Engineer: A helical glutamine, met by both CDR1 and CDR2 of our nanobody, lies at the center of this site. The target is a HicB family antitoxin from a Chloroflexota type II toxin-antitoxin system.

Its sequence is: MPMELSLEEHLAVPYRLVMESFEDVDGEWRRRASYPELPGCTVVGDSAVDVIDELDLLREQLIQQMFESGTPVPIPRPPLRSRPPILDEARLGFVKYLLEKGAISEHENG

The starting nanobody is: QVQLVESGGGLVQPRGSLRLSCAASGFDSKRAAMSWYRQAPGKEREMVSTIISAPDYTNYSDSVKGRFTISRDNAKNTVYLHMNSLKPEDTAVYYCNAFYRGKRPWGQGTQVTVSS

The two are predicted to dock like this:
């Protein structure tokens, strides 16, 4: 049998990211982000930061679902040697805080 | 702290029904892949059902398709497993699991026993 990637290795596979802004049918401007190489992995929303975070969450959910169900997970490129960055609530909260306050300075807490 | 608490298990007769609940705290369950697993004595833990945030994807193991339904109530931050047409082979400890930001917390489990 061919060697199977672990779930952790699948989560480290880099996918092509596409993002755009568009005017929706109701006149609202929105963002769409997707990983086209991972079917169904598309998120639409009002905030670019939120859309990217939600896209990353959807990516891991879809990969986990396919892995657990035995459906082949697309591997367009080998997994990265280190895990890709995972957005966490502390990092996301800091970005939202800066946007709300209009500040540009970087926060030191990694 | 992230916590998952299962409830609703019990003793039920064959062809009966049961609803399991998994109450999540410390994170928004809508943002996670939420799953039910089960483990019968002497067997490996197996996936039963998974629900992800979009676009209303649900998945079921072949052994429960058509009999079990997974759902969520985002206002209560709770995921359910509606089990119908129960069989003795469904007897197991049922575990709730979340996959969220690379982490995989588990609940402590709730026992379901289907009398033969």
């Amino acid at each position: 049998m061919p060697m199977e990637l672990s779930l952790e290795e699948h989560l480290a596979v880099p996918y092509r990211l596409v993002m755009e802004s568009f005017e929706d049918v109701d006149g609202e401007w929105r963002r769409r982000a997707s990983y086209p190489e991972l079917p169904g992995c598309t998120v639409v929303g009002d905030s670019a930061v939120d859309v990217i975070d939600e896209l990353d969450l959807l990516r891991e959910q879809l990969i986990q679902q396919m892995f657990e169900s035995g459906t082949p997970v697309p591997i367009p490129r080998p997994p990265l040697r280190s895990r890709p960055p995972i957005l966490d609530e502390a990092r996301l909260g800091f970005v939202k805080y800066l946007l709300e306050k209009g500040a540009i300075s970087e926060h030191e807490n990694g | 702290q992230v916590q998952l608490v299962e409830s609703g298990g019990g003793l039920v007769q064959p062809r009966g029904s049961l609803r399991l609940s998994c109450a999540a705290s410390g994170f928004d369950s809508k943002r996670a892949a939420m799953s039910w697993y089960r483990q019968a004595p002497g067997k490996e833990r197996e996936m039963v059902s998974t629900i992800i945030s979009a676009p209303d994807y649900t998945n079921y193991s072949d052994s429960v398709k058509g009999r079990f339904t997974i759902s969520r109530d985002n206002a209560k931050n709770t995921v359910y497993l509606h089990m119908n047409s129960l069989k003795p082979e469904d007897t197991a400890v049922y575990y709730c699991n979340a996959f969220y930001r690379g982490k995989r917390p588990w609940g402590q489990g709730t026992q379901v026993t289907v009398s033969s």

How do they fit together?

Analyst: All structures and binding changes here come from a computational model of the interface, not from measurement. Numbering is sequential along each chain, with no antibody scheme. That glutamine is target Q61, contacted by binder R31, A33, I52 and S53. Binder R31, R101 and R104 form salt bridges with target acids, while binder F99 rests against target L7, L11, E60 and Q64. Each step is compared with the baseline, the best design so far.

Engineer: Does A54V weaken or strengthen the association with the target?

Analyst: It is predicted to weaken it, so the baseline stays. Binder A54 in CDR2 only grazes target L58, and the valine variant cannot be placed reliably, leaving no contacts to explain the loss.

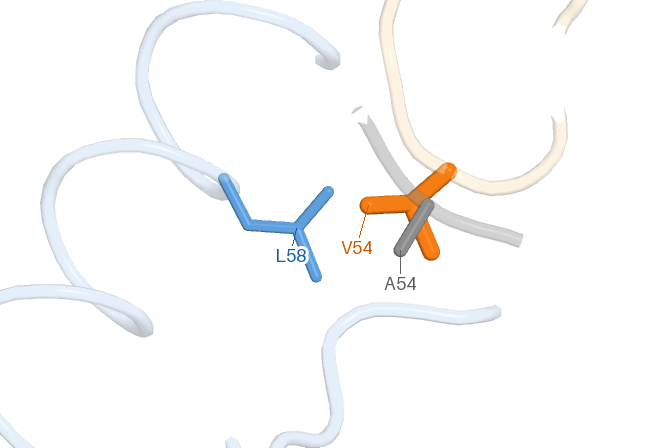
A54V beside target L58, with the old side chain gray, the new one orange and the target blue. The close-ups each come from a single predicted structure, whose polar contacts are dashed; only those that persist from model to model count as bonds in the text.

Engineer: Does I52M+Y57N+F99M retain, exceed or fall short of the baseline's binding?

Analyst: It roughly retains it in the model, and is not adopted. The pose changes, though. In CDR2, binder residue 52 moves from target Q61 and L62 to E54 and L58, and residue 57 leaves target L62 to hydrogen-bond with the T42 backbone. In CDR3, M99 lies against target D53. This says little about whether the original pose tolerates these mutations.

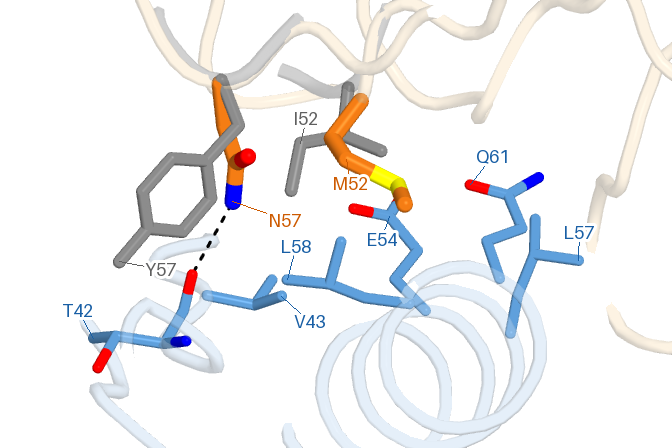
I52M+Y57N near target T42, E54, L58 and Q61, with the old binder laid onto the new pose.

Engineer: Is binding worse or better with S29F+T50N+N59A?

Analyst: Far better, by prediction, and this becomes the baseline. In CDR2, T50 only skims target Q64, and N59 skims Q65 and S69. Now N50 hydrogen-bonds to target Q65, and both N50 and A59 pack against it. Binder Y57 adds a backbone hydrogen bond to Q65 and framework M47 reaches target E68, though F99 loses target L7. Residue 29 in CDR1 has no lasting contact either way. Engaging Q65 plausibly drives the gain, but no single mutation can take the credit.

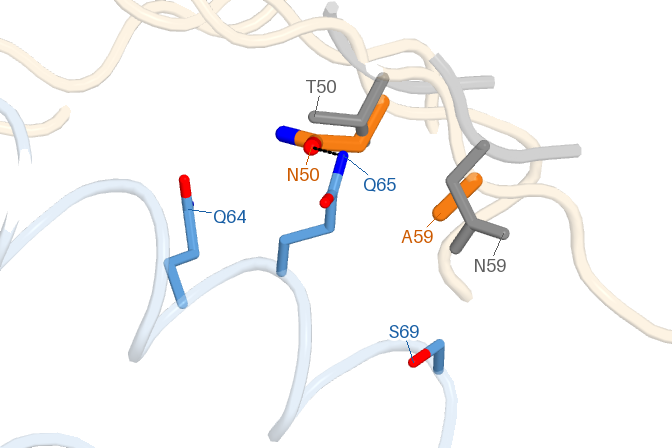
T50N+N59A with target Q64, Q65 and S69.

Engineer: Could F99I weaken the interaction?

Analyst: Yes, it is expected to weaken it greatly. Binder F99 packs against target L11, E60 and Q64, whereas the isoleucine variant finds no dependable pose. A shorter, branched side chain may be unable to span the surface the flat ring covers.

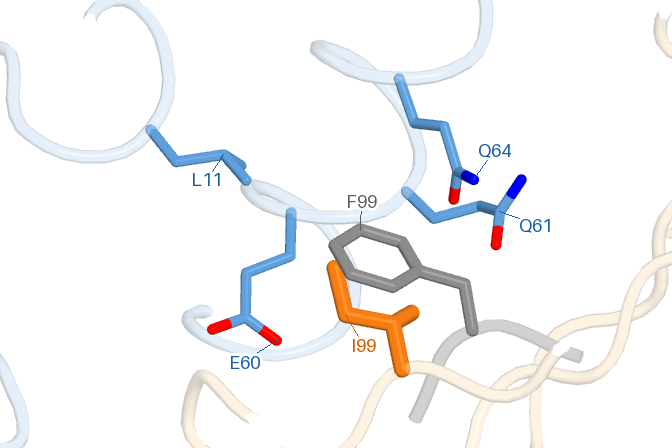
F99I with target L11, E60, Q61 and Q64.

Engineer: Is the A32Y variant a stronger or weaker binder than the baseline?

Analyst: Much weaker, as modelled. Binder A32 in CDR1 lightly touches target Q61, and with tyrosine no convincing complex emerges. There may be no room for a large ring so close to the center of the site.

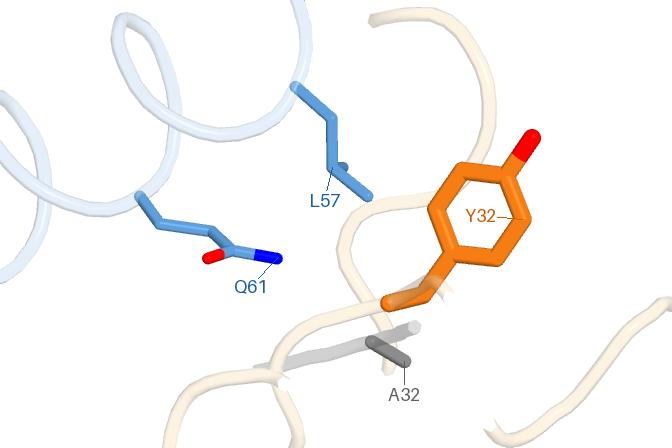
A32Y with target L57 and Q61.

Engineer: Should I prioritize Y100F when choosing which binders to make?

Analyst: There is no particular reason to; predicted binding is about the same, so Y100 stays. Either ring at this CDR3 position rests on target L57, and binder M47 picks up target S69 in the variant. The hydroxyl appears dispensable, as suits a contact with leucine.

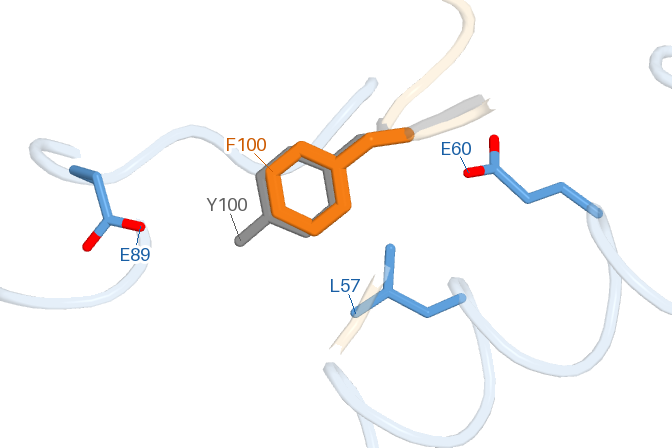
Y100F with target L57, E60 and E89.

Engineer: Does I52Q weaken or strengthen the association?

Analyst: It weakens it in the model. Binder I52 packs against target Q61 and Q65. Q52 instead sits on target T42 and V43 and hydrogen-bonds to the V44 backbone, in a different pose. A polar amide seems a poor substitute for nonpolar packing along those glutamines.

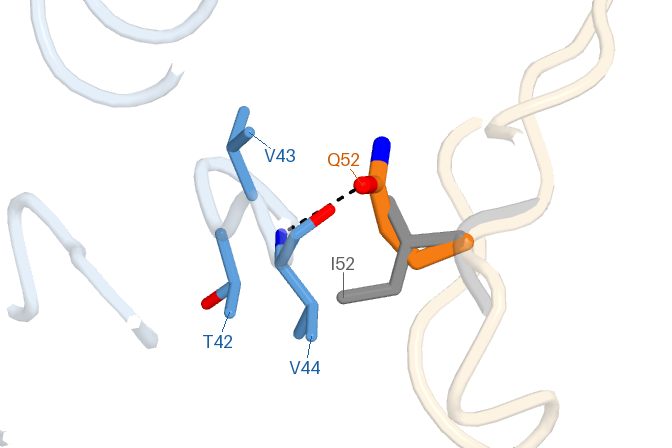
I52Q near target T42, V43 and V44, with the old binder laid onto the new pose.

Engineer: On the current baseline, does A54V retain, exceed or fall short of its binding?

Analyst: It exceeds it, by prediction, and is carried forward. Binder A54 grazes target L58 and Q61, and V54 grazes only L58, so the contacts do not explain the gain. The same mutation is unfavorable in the starting design, so its effect apparently depends on the S29F+T50N+N59A background.

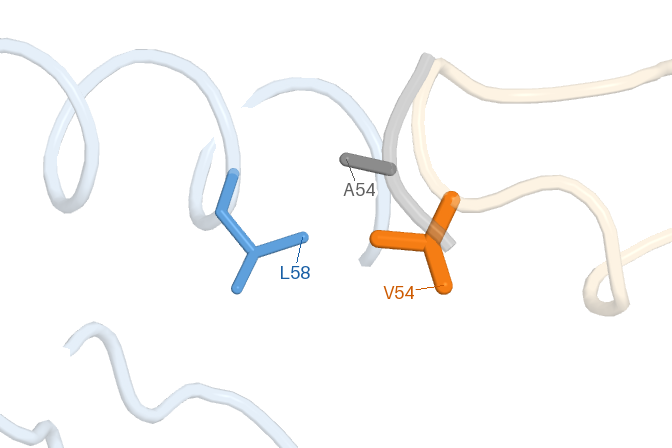
A54V with target L58.

Engineer: Is binding worse or better with F99Y?

Analyst: Computed binding is far worse. Binder Y99 hydrogen-bonds to target E60 and still packs on E60 and Q64, but leaves L11. Binder R101 and G102 lose their backbone hydrogen bonds to E60, while Y57 gains contact with target G40. The hydroxyl may compete for the acid that anchors CDR3, and it is a poor partner for leucine.

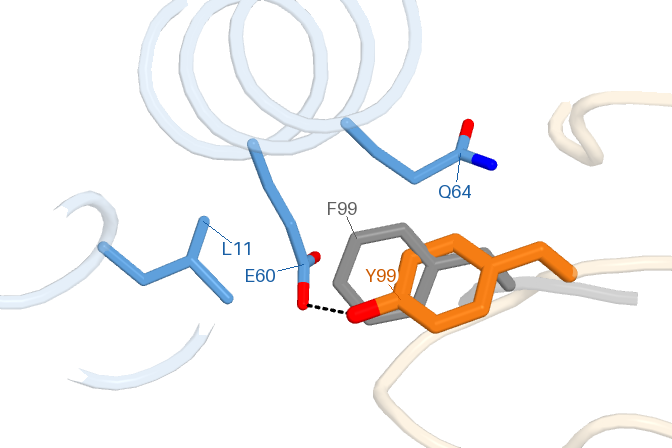
F99Y with target L11, E60 and Q64.

Engineer: Could R104Y weaken the interaction?

Analyst: Yes, the prediction is that it does. Binder R104 in CDR3 forms a salt bridge with target E68, while Y104 has no consistent partner. Binder N50 gains a hydrogen bond to target Q64, but R31 loses its bridge to target D53 and F99 loses target L11. Removing the positive charge is the likely cost.

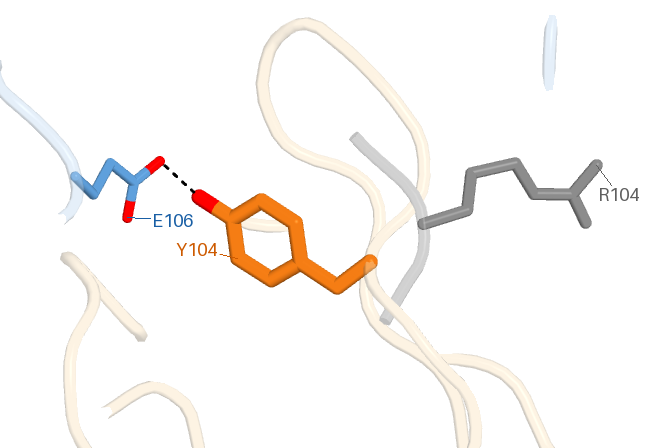
R104Y near target E106, with the old binder laid onto the new pose.

Engineer: Is A33K+I52L+Y57L a stronger or weaker binder than the baseline?

Analyst: Much weaker, by prediction. In CDR1, K33 keeps alanine's contact with target Q61 and adds a hydrogen bond to Q64 and a salt bridge with E68. Binder L52 keeps isoleucine's partners, and R31 and V54 gain contacts. However, binder L57 gives up tyrosine's packing on target L62 and the backbone bond to Q65. Binder M47, N50 and F99 also lose packing on target E68, Q65 and L11, respectively. The new polar contacts apparently cannot make up for this, though the individual effects are unresolved.

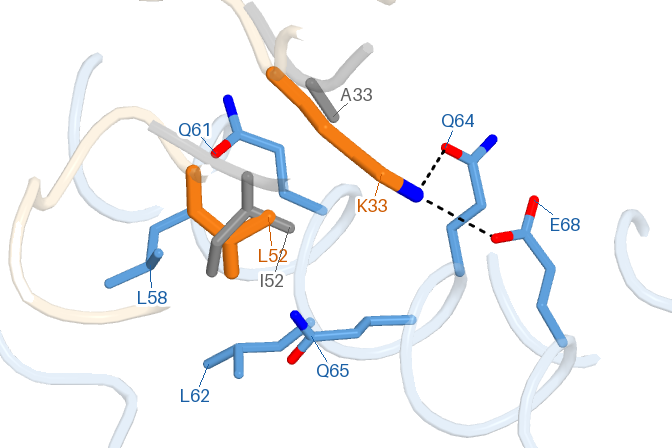
A33K+I52L with target Q61, L62, Q64, Q65 and E68.

Engineer: Should I prioritize Y57I+Y100R+R101H?

Analyst: No, deprioritize it; predicted binding falls sharply. Binder I57 and H101 keep their backbone bonds to target Q65 and E60, but side-chain contacts go: residue 57 loses target L62, residues 100 and 101 stop packing on target L57, and 101 loses its salt bridge with target D53. Binder R31 also loses D53, and F99 loses target L11. Histidine is short and mostly neutral, so it probably replaces arginine poorly, but any of these mutations could contribute.

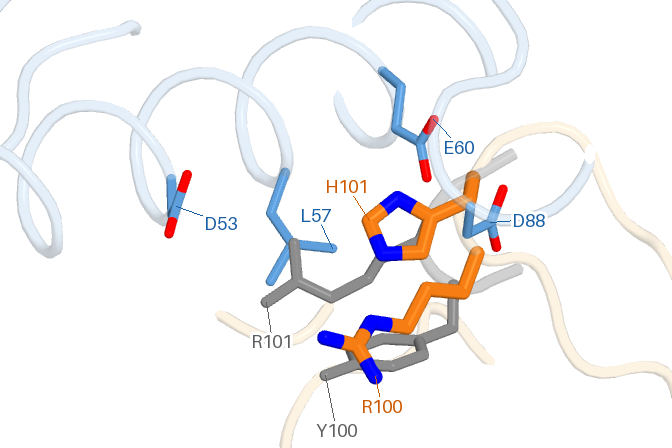
Y100R+R101H with target D53, L57, E60 and D88.

Engineer: Does A59G weaken or strengthen the association?

Analyst: It weakens it greatly in the model. Binder A59 packs against target Q65, which glycine hardly reaches. Binder I52 also loses target L62, and Y57 loses its backbone bond to Q65. The methyl group may both fill a small space and keep the backbone less flexible, steadying its neighbors.

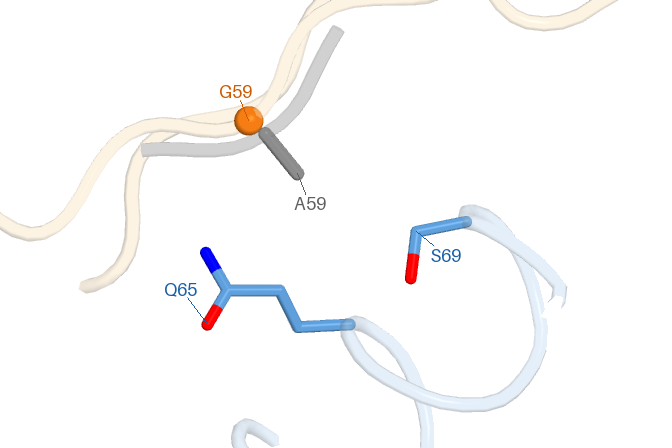
A59G with target Q65 and S69.

Engineer: Does A32S+S53D+Y100S retain, exceed or fall short of the baseline's binding?

Analyst: It is predicted to fall far short. Binder S32 grazes target Q61 as alanine does, but binder D53 loses serine's hydrogen bonds to Q61, and S100 lacks the ring's packing on target L57. Binder P55 and Y57 gain target L58 and G40, respectively, while F99 loses target L11. An added acid facing an acidic surface and a missing ring are both plausible causes.

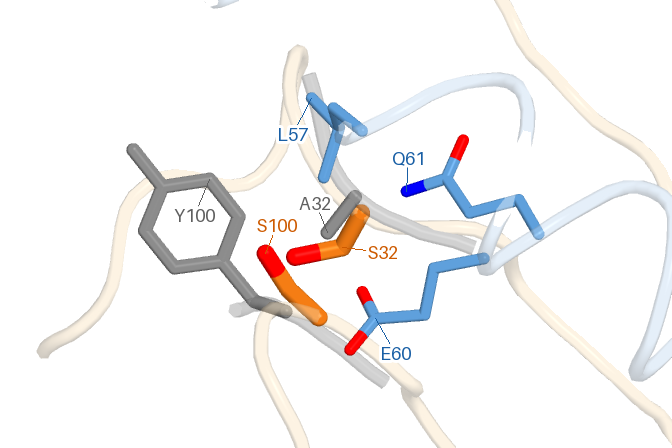
A32S+Y100S with target L57, E60 and Q61.

Engineer: Is binding worse or better with Y57N+A59Q+F99Q?

Analyst: Far worse, as computed. In the baseline these binder positions cover target L62, Q65 and the patch of L11, E60 and Q64. The variant has no trustworthy pose. Polar amides probably pack less well there, although their effects cannot be separated.

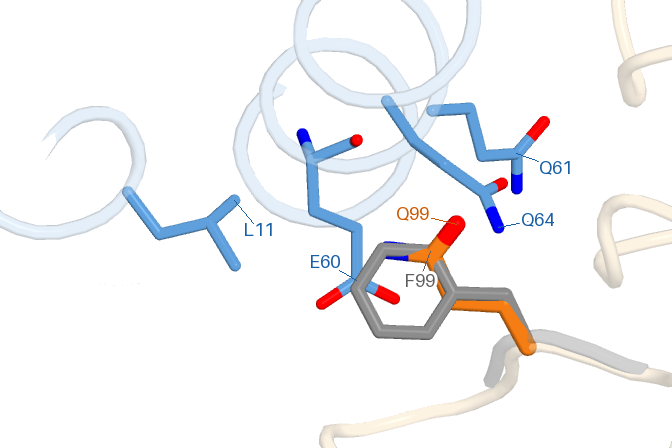
F99Q near target L11, E60, Q61 and Q64, with the variant laid onto the earlier design's pose.

Engineer: Could R31I+S35T+T58N weaken the interaction?

Analyst: Yes, a large loss is expected. Binder R31 bridges to target D53 and E54, packs on L57 and makes a backbone hydrogen bond to Q61. Binder S35 in CDR1 and T58 in CDR2 merely brush target Q64 and Q65. Losing the arginine is the obvious suspect, but the variant cannot be placed with confidence and that mutation is not isolated.

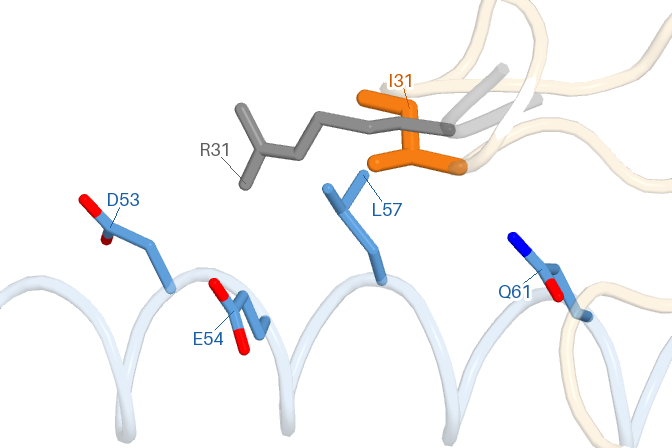
R31I with target D53, E54, L57 and Q61.

Engineer: Is A32T+Y100K+R104N a stronger or weaker binder than the baseline?

Analyst: Much weaker in the prediction, with no reliable pose. It enlarges binder A32 beside target Q61, removes the ring on target L57 and takes away the charge paired with target E68. Each could play a part.

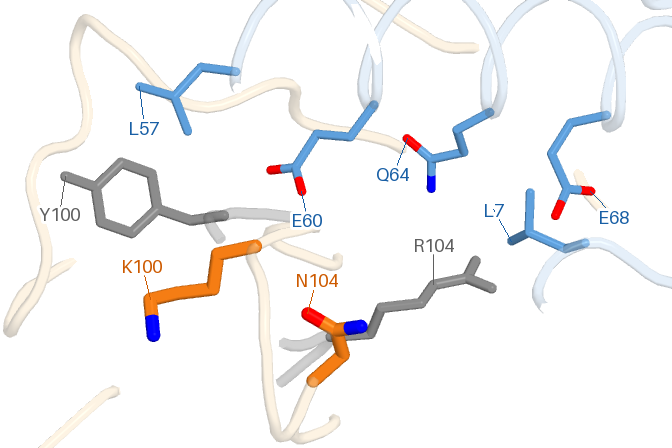
Y100K+R104N near target L57, E60, Q64 and E68, with the variant laid onto the earlier design's pose.

Engineer: Which design comes out best overall?

Analyst: The one carrying S29F+T50N+A54V+N59A. It is predicted to bind far better than the start, with moderate confidence in its interface.

Its sequence is: QVQLVESGGGLVQPRGSLRLSCAASGFDFKRAAMSWYRQAPGKEREMVSNIISVPDYTAYSDSVKGRFTISRDNAKNTVYLHMNSLKPEDTAVYYCNAFYRGKRPWGQGTQVTVSS

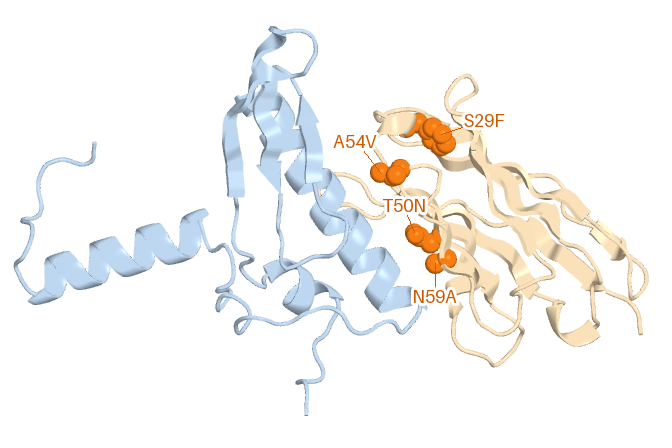
The whole final complex, target pale blue and binder pale orange, with side chains that differ from the start as orange spheres.

Engineer: What does this target want from a binder?

Analyst: The predictions favor a binder that follows the helical surface from target D53 to S69, with positive charge at both ends: binder R31 and R101 at the target's D53 and E54 patch, and R104 at target E68, which framework Y37 and M47 also contact.

In between, they favor hydrogen bonds and close packing around the target's glutamines. Binder S53 and A33 meet Q61; N50, A59 and a backbone bond from Y57 hold Q65; and nonpolar I52 spans both, joining Y57 on target L62. In CDR3, they favor phenylalanine at 99 against target L11, either tyrosine or phenylalanine at 100 against target L57, and intact backbone bonds from R101 and G102 to target E60. Valine at binder 54 helps only in the improved background.

In this pose, the predictions argue against a bulky ring at binder 32, glutamine at 52, glycine at 59, isoleucine or tyrosine at 99, and giving up the interface arginines. They also disfavor new hydrogen bonds or salt bridges that come at the expense of existing packing and backbone contacts.